Editing a nanobody against an Asp23/Gls24 family protein

An arginine on a loop stands out among the leucines and valines of this site. The target is an Asp23/Gls24 family envelope stress response protein from Intrasporangiaceae, and the binder is a nanobody. All structures and binding effects here are model predictions, not experimental findings.

Target: MFPSAGSDSADTLVVREWVLVGQLREVVVGIAGVTPTQIVVGLDANQCVSARVHITATYGAVLADAAGTVRDAVGATLVDLLGSDALPEDGVPVDVVIDDITP

Starting nanobody: EVQLVESGGGTVQPGGSLRLSCEVSGTIIFVLATGWDRQAPGKQRELVATIFAGGRPIYADSVKGRFAISRDKDKNTVYLEMNNLKPEDTAVYYCDVFGGNPATGMPYDSWGQGTQVTVSS

A model of the two together, with the target as the first chain:
């Protein structure tokens, strides 16, 4: 899905930002027991890339394991896409937030 | 402050080739992702190709195998080589950049007009 050129909301992403977030979303979609709801990629004043990933987890999942799997997968994907020059030496900070648990 | 200038468009016959350039100037510190999209008259704007800072490209299905995106970091320039062009590739082509200028995070409107690519016999 392509962001509309006519979108005037504060949640309109730059097209290439939306593409980057989409790559991360595809990785999270492939993880059993979770559904991504929102992914935010940030770049702070020190040019440190970070991500926050919101998920819904399936009832019965071990939440710590699911969050860890998401965090590791997103972090690895960011390293792969962006290369080491764009990333902090000790890895990309990825926060995983579980918004809901569904049956 | 940050400016994107597309060039290299033109009119070609089906099967022809063109190379588009996007020169990025102004205060740019760090590019995370950049690429091309296009809009034909009466149609919605669509993604064409993206290249990430690590060098990995991705393409829309409609252009895979025919288009190649590349980046020259020394010149802050992004290229789109378009081969085996078809009438359905006719559109205005726009580039944009997502990058690490914390003061801007700017949405990039294509400057002026983009670059027109027309494929017709």
């Amino acid at each position: 899905m392509f962001p509309s050129a006519g979108s005037d909301s504060a949640d309109t992403l730059v097209v290439r930002e939306w593409v980057l977030v989409g790559q991360l979303r595809e990785v999270v979609v492939g993880i059993a027991g979770v559904t991504p709801t929102q992914i935010v990629v940030g770049l702070d004043a020190n040019q440190c890339v970070s991500a926050r990933v919101h998920i819904t987890a399936t009832y019965g999942a071990v939440l710590a394991d699911a969050a860890g799997t998401v965090r590791d997968a997103v972090g690895a994907t960011l390293v792969d896409l962006l290369g080491s020059d764009a990333l902090p030496e000790d890895g990309v900070p990825v926060d995983v937030v579980i918004d809901d648990i569904t049956p | 402050e940050v400016q994107l200038v597309e060039s290299g468009g033109g009119t070609v016959q089906p099967g022809g080739s063109l190379r588009l350039s996007c020169e990025v100037s102004g205060t740019i510190i760090f590019v995370l992702a950049t690429g091309w999209d296009r809009q034909a008259p009466g149609k919605q704007r669509e993604l064409v190709a993206t290249i990430f800072a690590g060098g990995r490209p991705i393409y829309a299905d409609s252009v895979k195998g025919r288009f190649a995106i590349s980046r020259d970091k020394d010149k802050n320039t992004v290229y789109l080589e378009m081969n085996n062009l078809k009438p359905e590739d006719t559109a205005v082509y726009y580039c944009d950049v997502f990058g690490g200028n914390p003061a801007t995070g700017m949405p990039y409107d294509s400057w002026g007009q983009g670059t027109q690519v027309t494929v017709s016999s």

Numbering is sequential along each chain, not by an antibody scheme. Initially, the target's arginine, R16, forms salt bridges with binder D37 and D96, while CDR2 lies against helical target residues V19, L20, Q23 and L81. Edits are always in the binder. Each variant is built on and compared with the reference, the best design so far.

1. R56->Y/D96->E/F98->I changes salt-bridge partners of target D80 and R16, respectively, and a ring lying on target R16, E17 and L20. With these edits, predicted binding is far weaker than for the reference. No reliable pose emerges, so the cause is unclear.

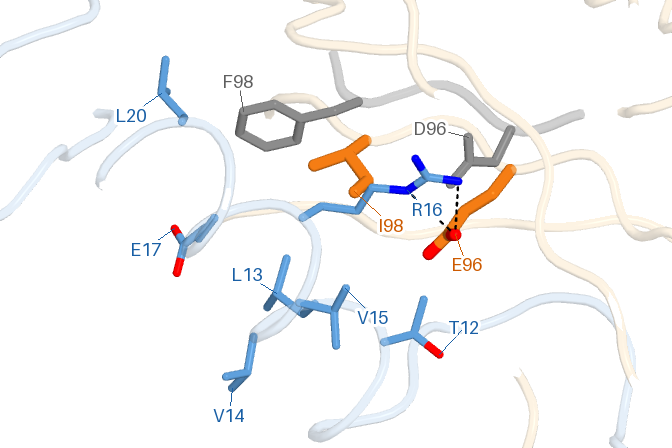
F98->I and D96->E near target R16, E17 and L20, with old side chains gray, new ones orange and target residues blue. The close-ups each come from a single predicted structure, whose polar contacts are dashed; the text goes by what most predictions agree on, which may be fewer bonds.

2. In T50->D/F52->K/G100->Y, the threonine hydrogen-bonds to target R16, the phenylalanine rests on target L20, Q23 and L81, and the glycine grazes target L43. Modelled binding is much worse than the reference's. The pose is uncertain; a charge plausibly suits the ring's greasy seat poorly.

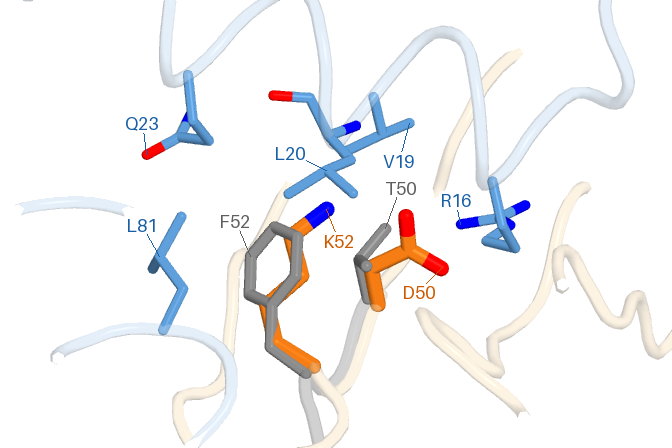
F52->K and T50->D, overlaid on the earlier pose, with target R16, L20 and L81.

3. F52->D/G54->V/D96->Q alters that ring, a CDR2 glycine bonded backbone to backbone with target L81 and L82, and a partner of target R16. The set is likely very detrimental to binding. No dependable pose results; lost packing, crowding and a lost charge are all candidates.

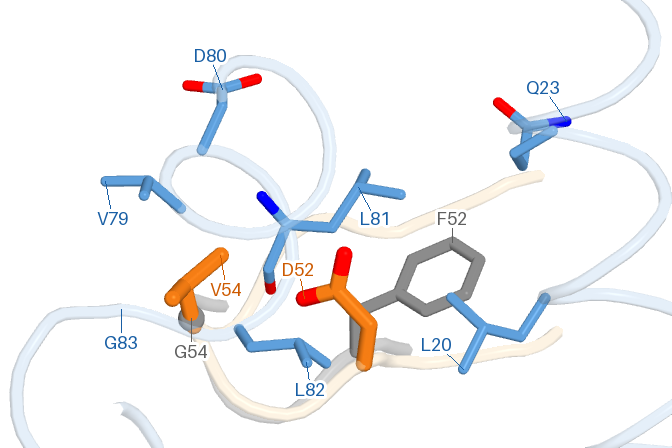
F52->D and G54->V, overlaid on the earlier pose, with target L20, L81 and L82.

4. R56->K/P102->R/D109->G replaces the arginine on target D80 and L81, a proline brushing target D44 and A45, and an aspartate without steady contact. The combination is predicted to help binding and becomes the reference. K56 keeps only the packing on target L81, and neither CDR3 replacement makes steady contact. Binder G35 gains a backbone hydrogen bond to target R16, but the contacts hardly explain the improvement.

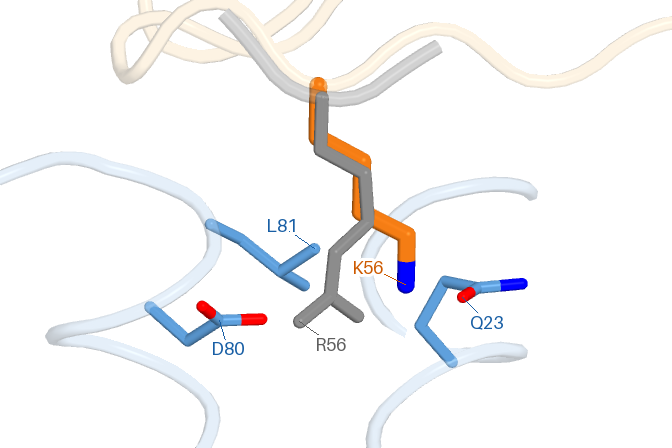
R56->K beside target Q23, D80 and L81.

5. A33->G/G35->Y/F52->L changes two CDR1 residues, one grazing target R16 and one hydrogen-bonded to it, plus the CDR2 ring. This leaves the computed hold much looser. Without a trustworthy pose, we can only suspect that tyrosine crowds its neighbours or leucine underfills the ring's seat.

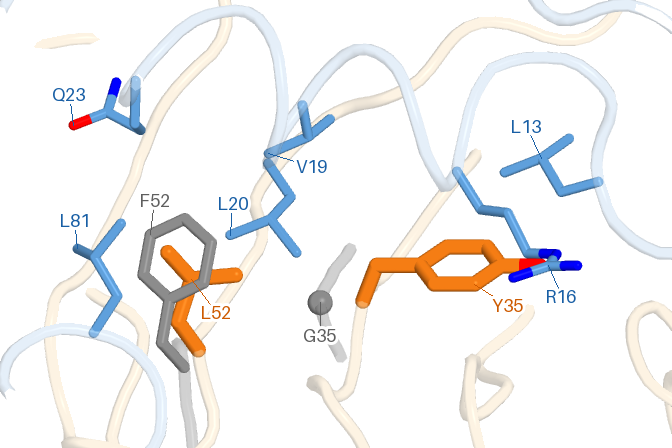
F52->L and G35->Y near target R16, L20 and L81.

6. In A53->R/F98->E/P107->L, the alanine sits on target L82, the phenylalanine on target R16, E17 and L20, and the proline has no steady partner. If we introduce these edits, we expect tighter binding, and all carry forward. The pose shifts. R53 hydrogen-bonds to the backbone of target L82 and pairs with target D85. E98 bonds to the backbone of target V19 and L20, plausibly capping the start of their helix, where free amides welcome an acid. L107 covers target W18 and the V41 to L43 strand. Any of these could contribute.

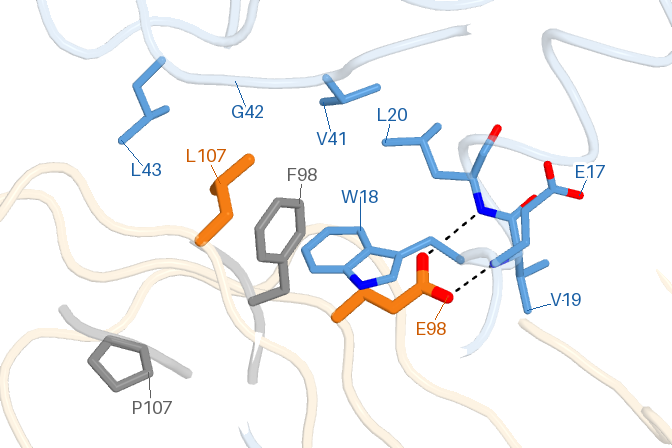
F98->E and P107->L with target W18, V19, L20 and V41 to L43.

7. E98->D/G99->F/Y108->A shortens that acid and changes two CDR3 residues skimming target W18. With these in place, predicted binding is weaker. In a shifted pose, D98 bonds to target V19 but not L20, and F99 finds no steady partner. Aspartate may lack the reach this position needs.

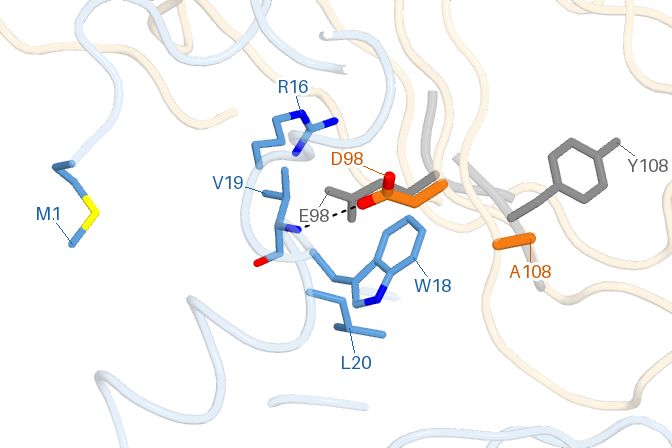
E98->D and Y108->A near target W18, V19 and L20.

8. L32->I/G54->F/E98->W edits a leucine on target V49 and L82, the glycine bonded to target L81, and the same acid. Computed binding is far worse than the reference's. The pose moves, I32 loses target L82, and W98 lies on target R16, E17 and L20 without the backbone bonds. F54 adds packing, but binder K56 loses the salt bridge it has in the reference with target D80. Bulk probably displaces useful polar contacts.

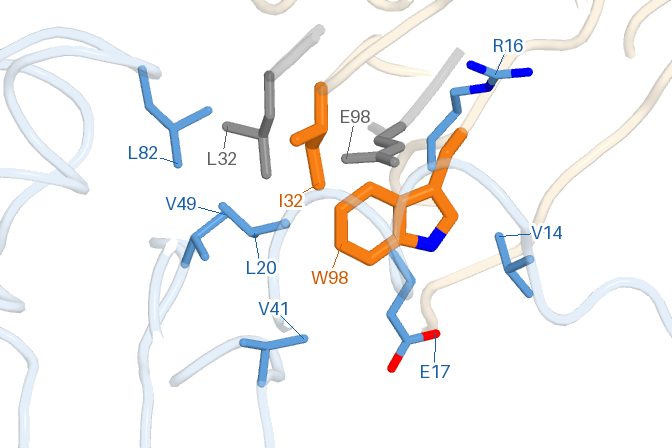
E98->W and L32->I with target R16, L20, V49 and L82.

9. F30->R/F52->R/L107->N replaces hydrophobic residues lying on target L43, the helical patch, and W18 with the nearby strand, respectively. This is likely to harm binding severely. No convincing pose forms, perhaps because polar groups now face greasy surfaces.

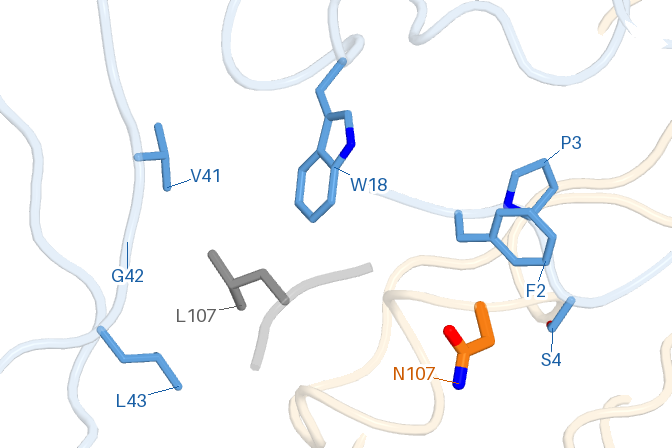
L107->N, overlaid on the earlier pose, with target W18 and V41 to L43.

10. F30->L/N101->P/Y108->H changes the CDR1 ring on target L43, an asparagine without steady contact, and the tyrosine skimming target W18. The set is predicted to be roughly binding-neutral and is not kept. As the pose shifts, L30 and P101 only brush target L43, while binder L32 gains target L20, possibly compensating.

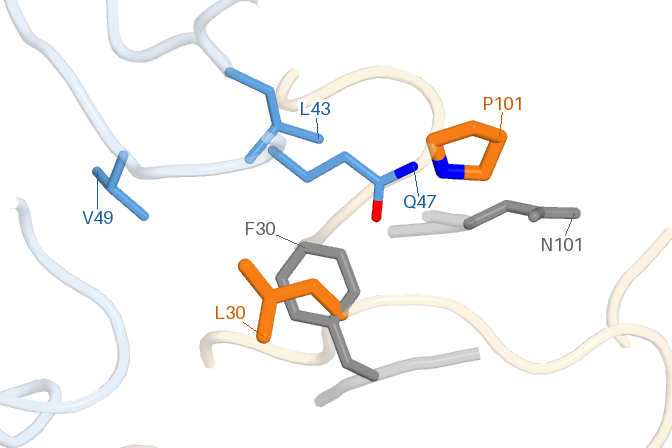
F30->L and N101->P near target L43, Q47 and V49.

11. In I58->G/R102->H/Y108->W, the isoleucine packs against target Q23, the arginine makes a backbone hydrogen bond with target Q47, and the tyrosine grazes target W18. The edits leave the modelled hold far looser. G58 loses contact, H102 merely rests on target Q47, and W108 stays marginal. Glycine may also loosen CDR2, though these small contact changes leave the size of the drop unexplained.

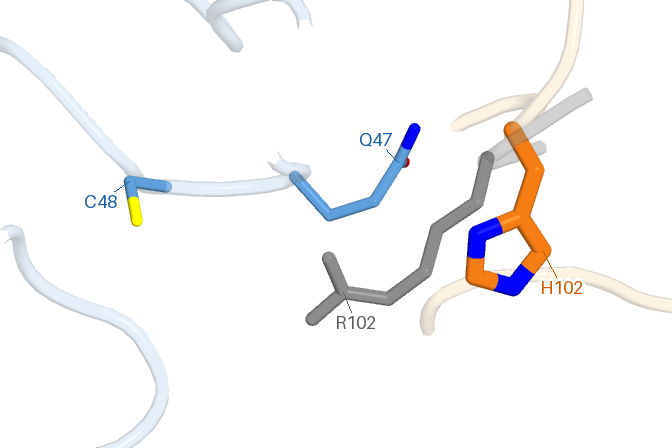
R102->H beside target Q47 and C48.

12. F52->R/K56->R/I58->R puts arginines in place of CDR2 residues touching the target's helical patch, D80 and Q23, respectively. We expect much looser binding, and no pose is well defined. The starting design accommodates R56, so the other two edits are the likelier causes.

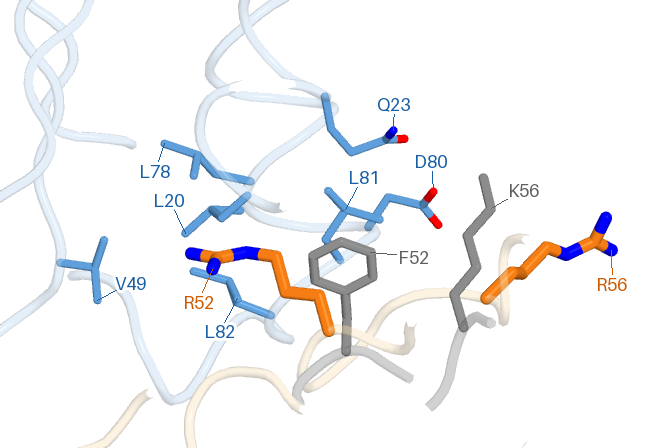
F52->R and K56->R, overlaid on the earlier pose, with target L20, D80 and L81.

13. G54->S/G99->L/Y108->N changes the glycine bonded to target L81 and both residues skimming target W18. Predicted binding is about the same, and the reference stays. S54 keeps the backbone bond and adds side-chain bonds to the backbone of target D80 and L81, while L99 and N108 remain peripheral. A small side chain apparently fits at 54.

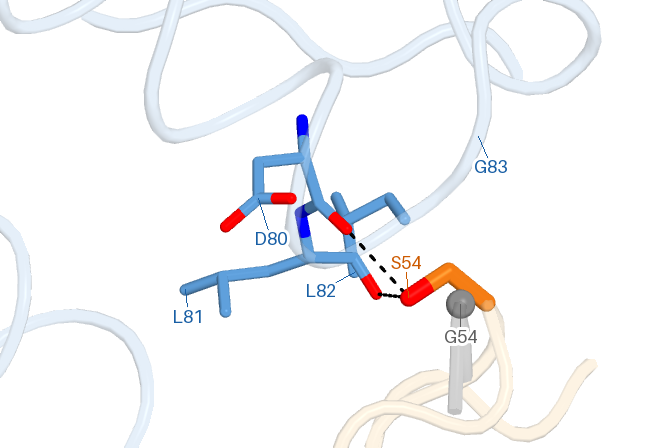
G54->S beside target D80 to G83.

14. F52->L/E98->D/Y108->K revisits the ring on the helical patch, the acid at target V19 and L20, and the tyrosine near target W18. Modelled binding falls far below the reference's. L52 retains only target L81, D98 moves to the backbone of target V15 and R16, and binder L107 leaves target W18 and V41. The smaller side chains at 52 and 98 seem unable to hold the pose.

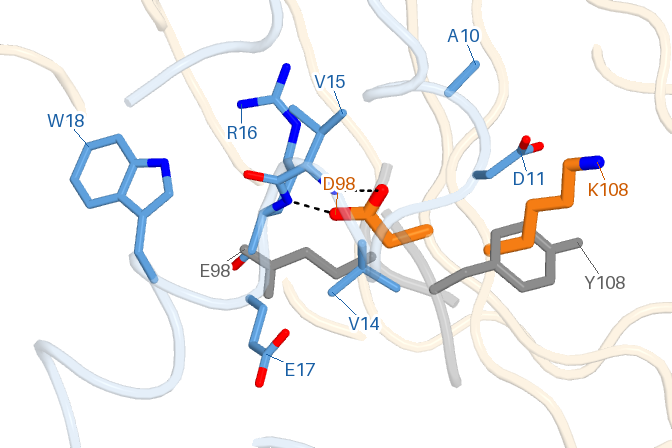
E98->D and Y108->K with target A10, D11 and V14 to W18.

15. A33->L/I58->L/G100->I enlarges two residues lacking steady contact and swaps the isoleucine on target Q23. The combination is likely beneficial for binding and becomes the reference. The pose shifts, with L33 on target V19 and L20, I100 on target G42 and L43, and L58 barely in contact. Added hydrophobic burial probably outweighs binder F52 and E98 losing their contacts with target L20.

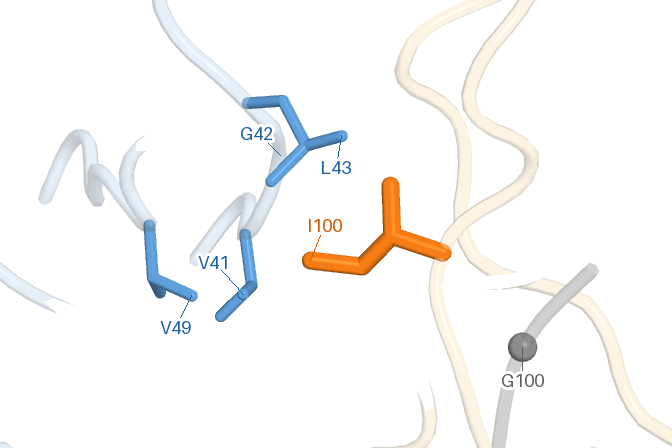
G100->I with target V41, G42, L43 and V49.

16. R53->Q/G54->Y/L58->Y replaces the arginine engaging target L82, D85 and A86, the glycine bonded to target L81, and the leucine brushing target V19 and Q23. This is predicted to hinder binding greatly. Q53 loses its salt bridge and hydrogen bond, and Y54 loses the backbone bond. Both tyrosines find packing, apparently a poor substitute.

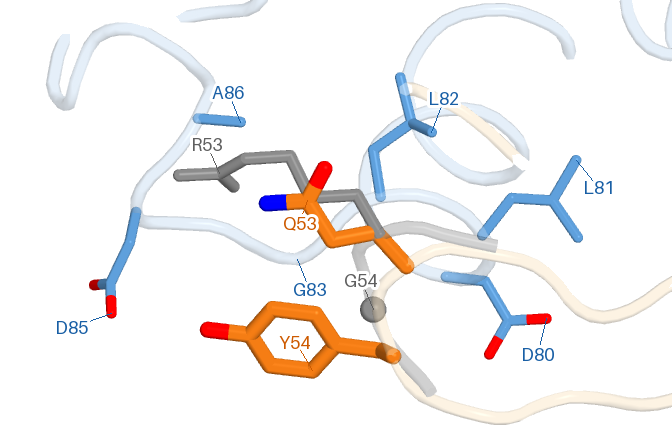
G54->Y and R53->Q beside target L81, L82, D85 and A86.

17. In R102->H/G109->D/S110->E, the arginine contacts target L43 and Q47, and the other two lightly touch target F2, the glycine also W18. The edits leave the computed hold looser. H102 still bonds to target Q47 but loses L43, as does binder F30; D109 packs on target W18, and E110 has no steady partner. Thinner cover over target L43 may be responsible.

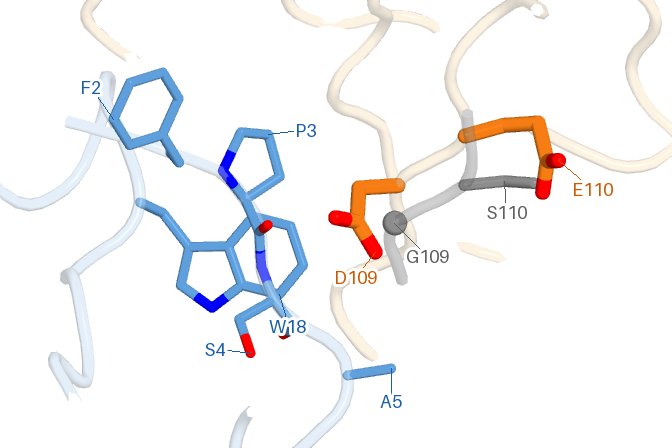
G109->D and S110->E near target F2 and W18.

The best design is variant 15, which includes the edits of variants 4 and 6. Its predicted binding is far better than the start's, and its modelled interface is confident.

Final nanobody: EVQLVESGGGTVQPGGSLRLSCEVSGTIIFVLLTGWDRQAPGKQRELVATIFRGGKPLYADSVKGRFAISRDKDKNTVYLEMNNLKPEDTAVYYCDVEGINRATGMLYGSWGQGTQVTVSS

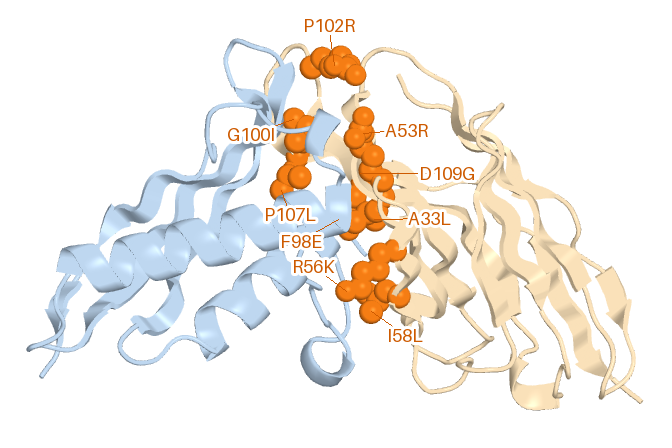
The final complex, with the target pale blue, the binder pale orange and side chains changed from the start as orange spheres.

Because edits come in groups, individual preferences remain inferences. The predictions favor broad hydrophobic cover: binder F52 on target V19, Q23 and L81, leucines at 32 and 33 around target L20, and F30, I100 and L107 over the target's strands and W18. They also favor well-placed charges: binder E98 at the backbone of target V19, R53 at D85, K56 at D80, D37 at R16, and the long R102 across L43 and Q47. Binder position 54 should stay small, glycine or serine, against the backbone of target L81.

The predictions argue against replacing binder F52, since every variant doing so fares far worse, and against bulk at 54, aspartate or tryptophan in place of E98, and polar groups on the greasy patches. On this target, they favor added packing that leaves the polar anchors in place.